Engineer: The target is a type II toxin-antitoxin system PemK/MazF family toxin from Hymenobacter sp. CCM 8763: MVVGTLVRSPVPDTTPPKFKFWVIIGFADEGAEMGVVYLNTQPNAFIQRNPVLAALQMPVRHDARNLVDYDCYADCTELKRKSTAAIQQQLADEPAFVRGILEPAELAVLQAALRTSPKISPRDKKRFGIW

The starting antibody Fv, numbered sequentially along each chain, is: VH: EVQLLESGGGLVQPGGSLRLSCAASGFTISRYEMSWVRQAPGKGLELVSDILNKWLGSATYYSDSVKDRFTISRDDSKNTLYLQMNSLRAEDTAVYYCTVDKFGYGSYWGQGTLVTVSS VL: DIQLTQSPSSLSASVGDRVTITCRASQSIPIDPNSVFHWYQQKPGKAPKLLIYRISNLQSGVPSRFSGSGSGTDFTLTISSLQPEDFATYYCQHYELLGSTFGGGTKVEIK

The two are predicted to dock like this:
């Protein structure tokens, strides 16, 4: 798995657990942890009314690559953390969860947005290589 | 190749019990969403119960018509889905289908097993 | 819970006709990884077979005369040129994570 990999899988950190599209942004602790960004079809109303948070909703377009099933927004206000080992096992069990890899320019847009987020600590930005 | 084989249907009196089985092959049942769907004679399709994949916590659902009477379960060692049906009523008479859904990108159905509840 | 209303409940058409079946949801169906909308074909005495998954995607082995479309509350299954083997009942289905709802069915009879 590499930075920029886009995945569609069940995620356990929502209530209830559900399928999400998400992108690998970086690795920490010699690869033991990964930082990811979740995608949504629309930002919620709270985000839409807050200009700072709304500016951090980055388009991920549906196209012939089929990375996503429809146009999405990467929520670059937050960086989610996942165990690399747990994800490796899940993707070994179901390889079809991997949708593909963002182009470097697309990934750079997400990383730049995350760099400016007030909701991500400077320590986490440094740990996942987005400072 | 996905295959689903239901068994355990039959004639039962009101108030009785049956256990339906669905032997699966071609996939590991705990990795996918599975359901029981029934069809009364001459009627449409009705969801009976769902069980989600292991990554979604194997959460279960029951339609209001069967809640507290029916129990869905899986036995991973036998790759088999079950439906325990208790306190059966005449309106439970139907063909019961076992189904699997591959994350919304495919849906596969067994041939069904008939349950008849009559006095 | 979302209710699905199919129309017509039955129809009769000639071979070669274009057939349109509609499914209306009681609430708007979101575009979301966890929201799923399918179409099925069921012939007498047989289990339902998936025709169209996720609104508009043709299942493997389904003839290209079948197509699906729709958004919001209105969804359509179209058979562009009806064939004798298309005599069947058609169902729409919607589900999110847990719990699913089926439409009441549309019976298609060939003249």
């Amino acid at each position: 798995m590499v930075v920029g990999t886009l995945v569609r899988s069940p995620v356990p950190d929502t209530t209830p657990p559900k399928f999400k599209f998400w992108v690998i942004i970086g690795f920490a602790d010699e690869g033991a942890e990964m930082g990811v960004v979740y995608l949504n079809t629309q930002p919620n109303a709270f985000i839409q009314r807050n200009p700072v948070l709304a500016a951090l909703q980055m388009p991920v377009r549906h196209d012939a690559r089929n990375l996503v099933d429809y146009d999405c927004y990467a929520d670059c206000t937050e960086l989610k953390r996942k165990s690399t080992a747990a994800i490796q096992q899940q993707l070994a069990d179901e390889p079809a969860f991997v949708r593909g890899i963002l182009e470097p320019a697309e990934l750079a847009v997400l990383q730049a947005a995350l760099r400016t987020s007030p909701k991500i600590s400077p320590r986490d930005k440094k740990r996942f290589g987005i400072w | 190749e996905v295959q689903l084989l239901e068994s355990g249907g039959g004639l039962v009196q009101p108030g009785g019990s049956l256990r339906l089985s669905c032997a699966a092959s071609g996939f590991t049942i705990s990795r996918y969403e599975m359901s029981w769907v029934r069809q009364a004679p001459g009627k449409g399709l009705e969801l009976v119960s769902d069980i989600l994949n292991k990554w979604l916590g194997s959460a279960t659902y029951y339609s209001d018509s069967v809640k507290d009477r029916f129990t869905i379960s899986r036995d991973d060692s036998k790759n088999t889905l079950y439906l325990q049906m208790n306190s059966l009523r005449a309106e439970d008479t139907a063909v019961y289908y076992c189904t699997v859904d591959k994350f919304g990108y495919g849906s596969y159905w067994g041939q069904g097993t008939l349950v008849t509840v009559s006095s | 819970d979302i209710q699905l209303t199919q129309s017509p409940s039955s129809l009769s058409a000639s071979v070669g006709d274009r057939v349109t079946i509609t499914c209306r949801a009681s609430q708007s169906i979101p575009i979301d990884p966890n929201s799923v909308f399918h179409w099925y074909q069921q012939k007498p005495g047989k289990a339902p077979k998936l025709l169209i998954y996720r609104i508009s995607n043709l299942q493997s082995g389904v003839p290209s005369r079948f197509s699906g479309s729709g958004s919001g509350t209105d969804f359509t299954l179209t058979i562009s040129s009806l064939q004798p083997e298309d005599f069947a009942t058609y169902y729409c289905q919607h589900y999110e994570l847990l719990g699913s709802t089926f439409g009441g069915g549309t019976k298609v009879e060939i003249k």

Analyst: All structures and binding changes here are computed predictions, with nothing measured at the bench.

Engineer: Light L97, in CDR-L3, rests against target K18. True or false: L97→T weakens predicted binding.

Analyst: True, by a lot, and no reliable pose emerges. Leucine probably covers the lysine's hydrocarbon stem in a way that shorter, polar threonine cannot.

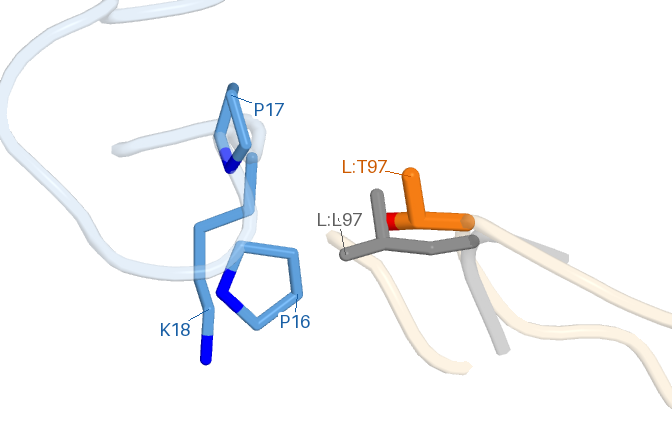
Light L97→T near target P16, P17 and K18, with the old side chain gray, the new one orange and target residues blue. Each close-up shows one of several predicted models, with close polar atoms joined by dashes; some don't hold up in repeat predictions, and the text doesn't count them.

Engineer: Heavy L56, in CDR-H2, packs against target P10, P17, K18 and F19. Does L56→E reduce the modelled hold?

Analyst: Yes, sharply, leaving the complex uncertain. Burying a carboxylate among prolines and a phenylalanine is likely costly, even with a lysine nearby.

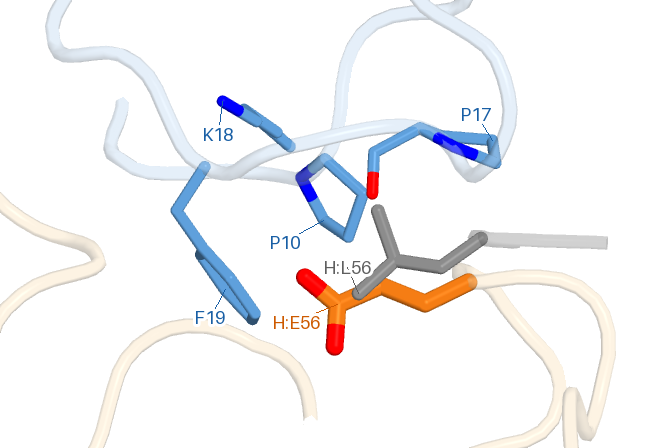
Heavy L56→E with target P10, P17, K18 and F19.

Engineer: Light N34, in CDR-L1, touches target K18 and F19 and hydrogen-bonds to the F19 backbone. Say whether N34→I raises predicted binding.

Analyst: It doesn't; it lowers it greatly, with no dependable placement. Isoleucine's side chain cannot hydrogen-bond, which may leave that backbone group without a partner.

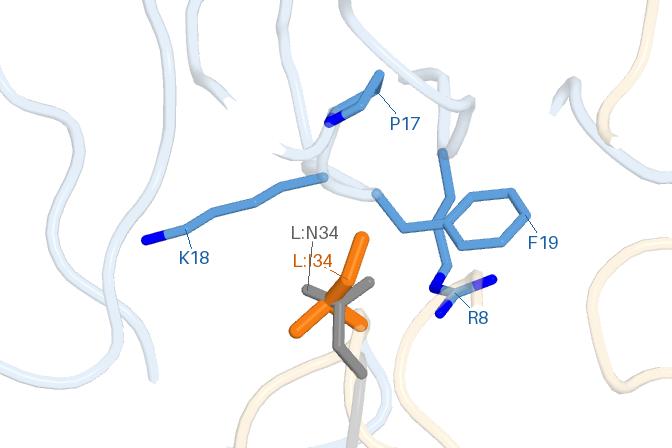
Light N34→I with target R8, P17, K18 and F19.

Engineer: Light L98, in CDR-L3, has no lasting target contact. Classify predicted binding after L98→R as increased, decreased or unchanged.

Analyst: Increased, so this mutant becomes the reference, the design to beat. The arginine makes no consistent contact either, so contacts don't explain the gain.

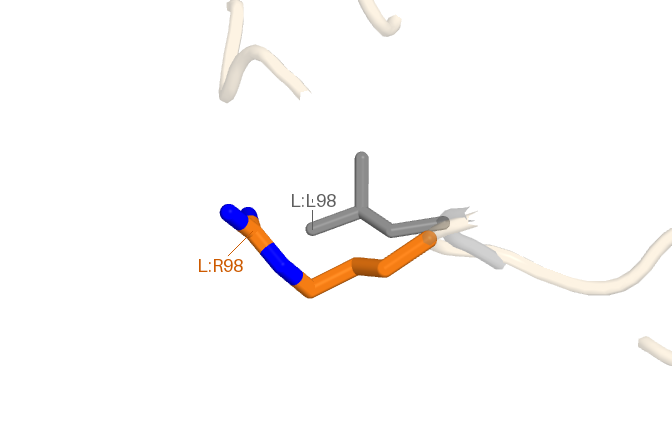
Light L98→R, with no target residue close enough to draw.

Engineer: Heavy F103, in CDR-H3, packs against target F19, E94 and F97, and its backbone hydrogen-bonds to target R8. True or false: F103→G makes a weaker binder in the model.

Analyst: True, much weaker, with no trustworthy pose. In this reference, the interface seems to depend on the ring's packing or on a loop stiffer than glycine allows.

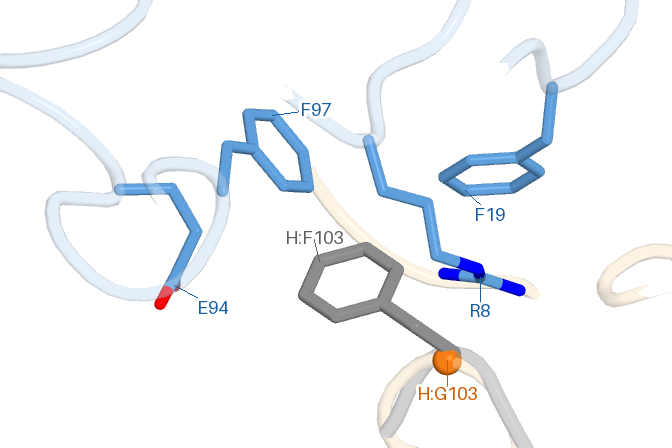
Heavy F103→G laid onto the earlier design's pose, with target R8, F19, E94 and F97.

Engineer: Heavy Y32, in CDR-H1, hydrogen-bonds to target E94. Does Y32→K loosen the predicted hold?

Analyst: No, it becomes firmer, and the reference now carries both light R98 and heavy K32. The lysine forms a salt bridge with E94, plausibly a better match for an acid than a neutral hydroxyl. Heavy R31 and W55 also settle against E94, and light R98 hydrogen-bonds to the target P17 backbone.

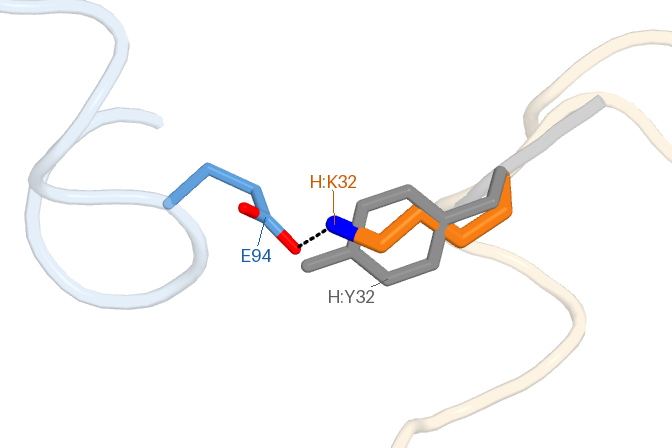
Heavy Y32→K with target E94.

Engineer: Light L97 now touches both target K18 and F19. Say whether L97→V improves modelled binding.

Analyst: It doesn't; it lowers it. Valine keeps no stable contact. Since it is nonpolar but short like threonine, leucine's reach seems to matter.

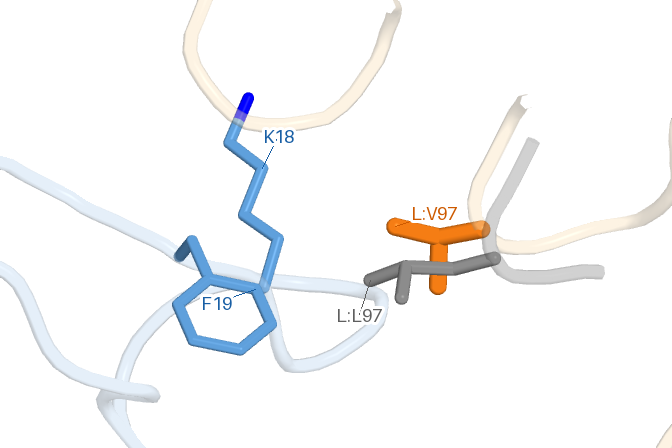
Light L97→V with target K18 and F19.

Engineer: Heavy W55, in CDR-H2, lies against target P10, Q90, D93, E94 and F97. Is predicted binding increased, decreased or unchanged by W55→F?

Analyst: Greatly decreased. Phenylalanine touches the same residues, so the contacts alone don't account for it. Tryptophan's broader ring may fill this largely helical surface more completely.

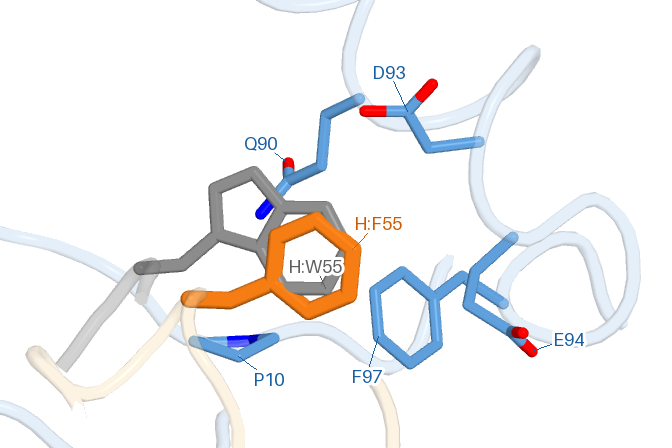
Heavy W55→F with target P10, Q90, D93, E94 and F97.

Engineer: Heavy R31, in CDR-H1, salt-bridges to target D93, bonds to its backbone and touches E94. Light P33, in CDR-L1, packs against target F19, F21 and Y70, with a backbone bond to R8. True or false: heavy R31→N/heavy F103→G/light P33→D, which also removes the ring against target F19, E94 and F97, weakens predicted binding.

Analyst: False; it barely shifts, and the reference stays. Heavy N31 hydrogen-bonds to E94, and heavy G103 keeps only its backbone bond to R8. Light D33 gains a salt bridge with R8 and hydrogen bonds to Y70, but leaves F19 and sits near the like-charged target D69. Gains and losses may cancel, though this mutant cannot separate them.

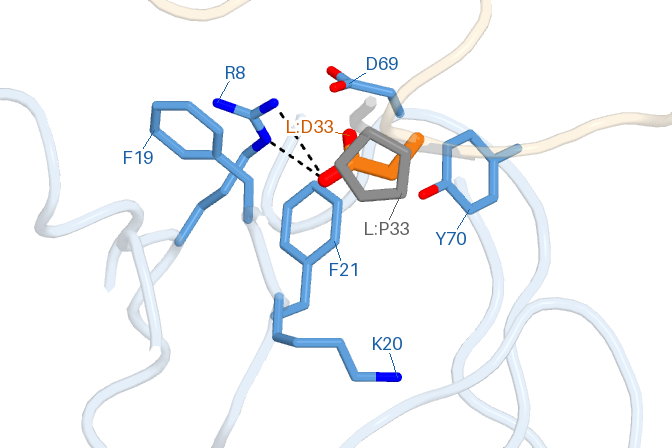
Light P33→D with target R8, F19, K20, F21, D69 and Y70.

Engineer: Light N34 still touches target K18 and F19 and bonds to the F19 backbone. Does N34→S reduce the computed hold?

Analyst: Yes, it does. Serine keeps the hydrogen bond and K18 but loses the packing on F19. Heavy L56 shifts from K18 and F19 toward target V11 and P12, while light Y95 meets F19. Together with isoleucine, this suggests the site needs both asparagine's polarity and its size.

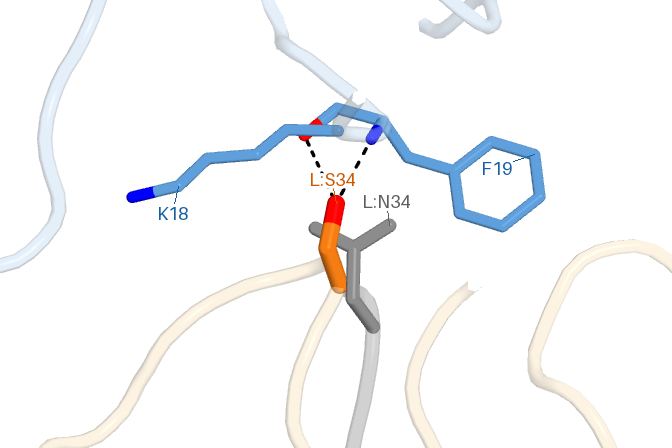
Light N34→S with target K18 and F19.

Engineer: Heavy F103 still packs against target F19, E94 and F97. Say whether F103→G alone raises predicted binding in the current reference.

Analyst: It doesn't; it is about flat, and phenylalanine stays. Glycine retains just the backbone bond to target R8. The same change was very damaging before heavy Y32→K, so the new salt bridge may supply enough anchoring to make the ring dispensable.

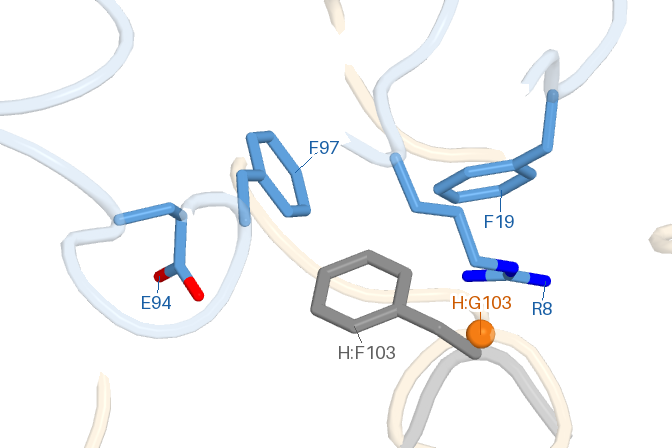
Heavy F103→G with target R8, F19, E94 and F97.

Engineer: Heavy N53, in CDR-H2, grazes target P10 and F19. Light I31, in CDR-L1, touches target Y70, and light R54, in CDR-L2, salt-bridges to target D69. Classify the predicted effect of heavy N53→R/light I31→S/light R54→H on binding.

Analyst: Strongly decreased, with no credible pose. Crowding by arginine, lost packing on Y70 or the weakened charge opposite D69 could each contribute, but none is isolated.

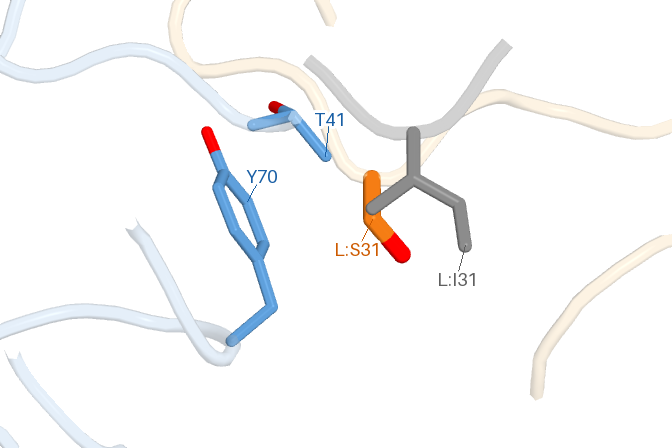
Light I31→S with target T41 and Y70.

Engineer: Light I31 leans on target Y70. True or false: I31→V weakens modelled binding.

Analyst: False; it hardly moves, so isoleucine stays. Valine keeps Y70, touches target T41 and bonds to it through the backbone, while heavy R31 loses its packing on E94. A slightly smaller nonpolar side chain seems adequate here.

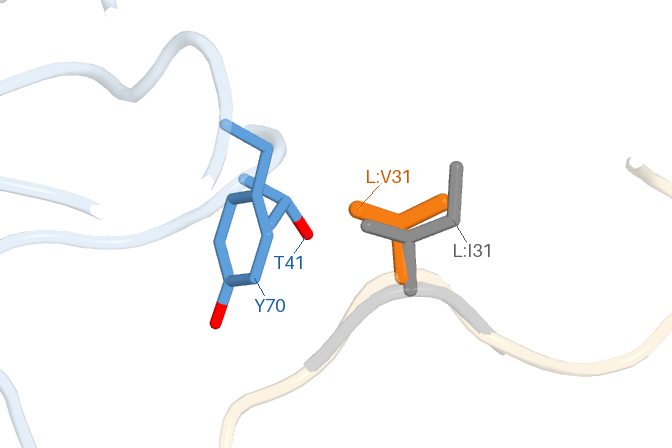
Light I31→V with target T41 and Y70.

Engineer: Heavy L56, heavy F103 and light P33 all touch target F19, among other residues. Does heavy L56→P/heavy F103→G/light P33→M reduce the predicted hold?

Analyst: Yes, severely, and the placement becomes unreliable. The glycine alone was tolerated in this reference, which points to the other changes or the combination. Adding one proline and removing another could reshape both loops.

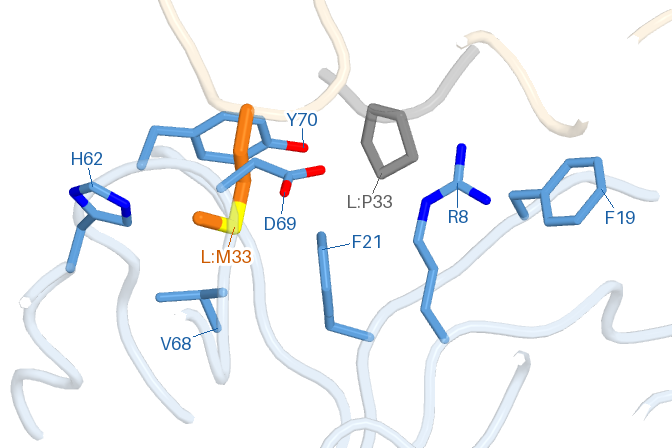
Light P33→M laid onto the earlier design's pose, with target R8, F19, F21, H62, V68, D69 and Y70.

Engineer: Heavy L56 spans target P10, P17, K18 and F19. Say whether L56→I raises expected binding.

Analyst: It doesn't; it lowers it steeply. Isoleucine keeps the prolines but loses K18 and F19. Heavy R31 also loses packing on E94, light R54 its packing on D69, and light R98 its bond to P17. Isoleucine branches closer to the backbone, so leucine's shape appears to matter as well as its hydrophobicity.

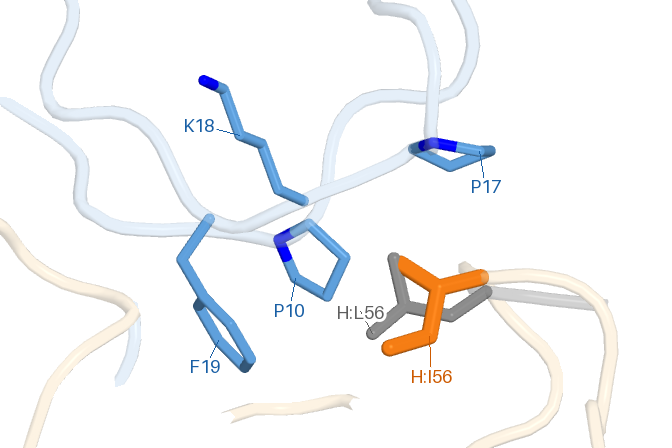
Heavy L56→I with target P10, P17, K18 and F19.

Engineer: Heavy R31 engages target D93 and E94, light I31 touches target Y70, and light V36, in CDR-L1, has no persistent contact. Is predicted binding increased, decreased or unchanged by heavy R31→N/light I31→L/light V36→G?

Analyst: Increased, making this the reference. Heavy N31 keeps only the hydrogen bond to the D93 backbone. Light L31 retains Y70 and adds a backbone bond to target T41, while light G36 stays out of contact. Heavy F103 now packs against target R8 and light P33 against target K20, though P33 leaves Y70. Heavy Y105 trades its hydrogen bond to target R99 for packing. The loops may seat better, but no single change can take the credit.

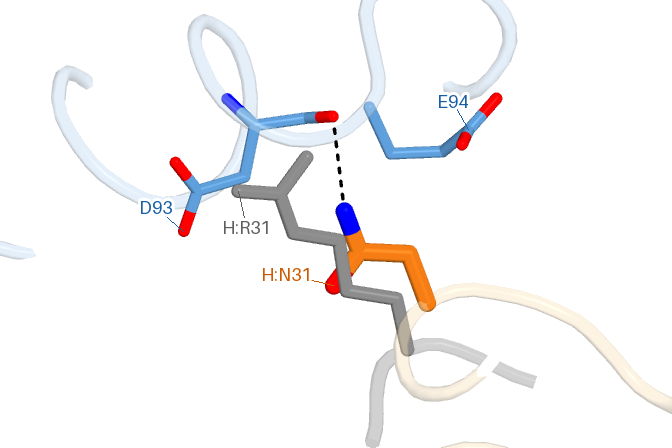
Heavy R31→N with target D93 and E94.

Engineer: Which design is best overall?

Analyst: That one, with heavy R31→N/Y32→K and light I31→L/V36→G/L98→R. It has a confident modelled interface and is predicted to bind far better than the start: VH: EVQLLESGGGLVQPGGSLRLSCAASGFTISNKEMSWVRQAPGKGLELVSDILNKWLGSATYYSDSVKDRFTISRDDSKNTLYLQMNSLRAEDTAVYYCTVDKFGYGSYWGQGTLVTVSS VL: DIQLTQSPSSLSASVGDRVTITCRASQSIPLDPNSGFHWYQQKPGKAPKLLIYRISNLQSGVPSRFSGSGSGTDFTLTISSLQPEDFATYYCQHYELRGSTFGGGTKVEIK

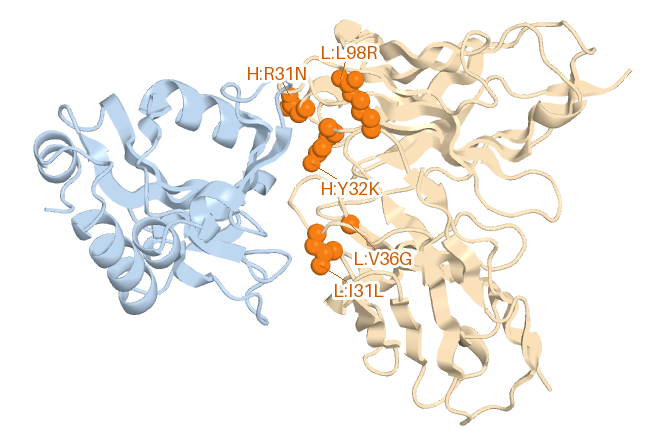
The final complex, with the target pale blue, the binder pale orange and side chains that differ from the start as orange spheres.

Engineer: What does this target want from a binder?

Analyst: The predictions favor closely fitted packing around target P10, K18 and F19: tryptophan at heavy 55, leucine at heavy 56 and light 97, and asparagine at light 34 to meet the F19 backbone. They also favor lysine at heavy 32 opposite target E94 and, for unclear reasons, arginine at light 98.

Heavy K54 pairs with target D93, light R54 with D69, and heavy Y105 with R8 and D69, though none was changed alone. Light 31 accepts several aliphatic side chains against target Y70, and the heavy F103 ring becomes optional once heavy K32 is present.

The predictions argue against an acid at heavy 56, shorter side chains at light 34 or 97, and even conservative swaps at heavy 55 or 56.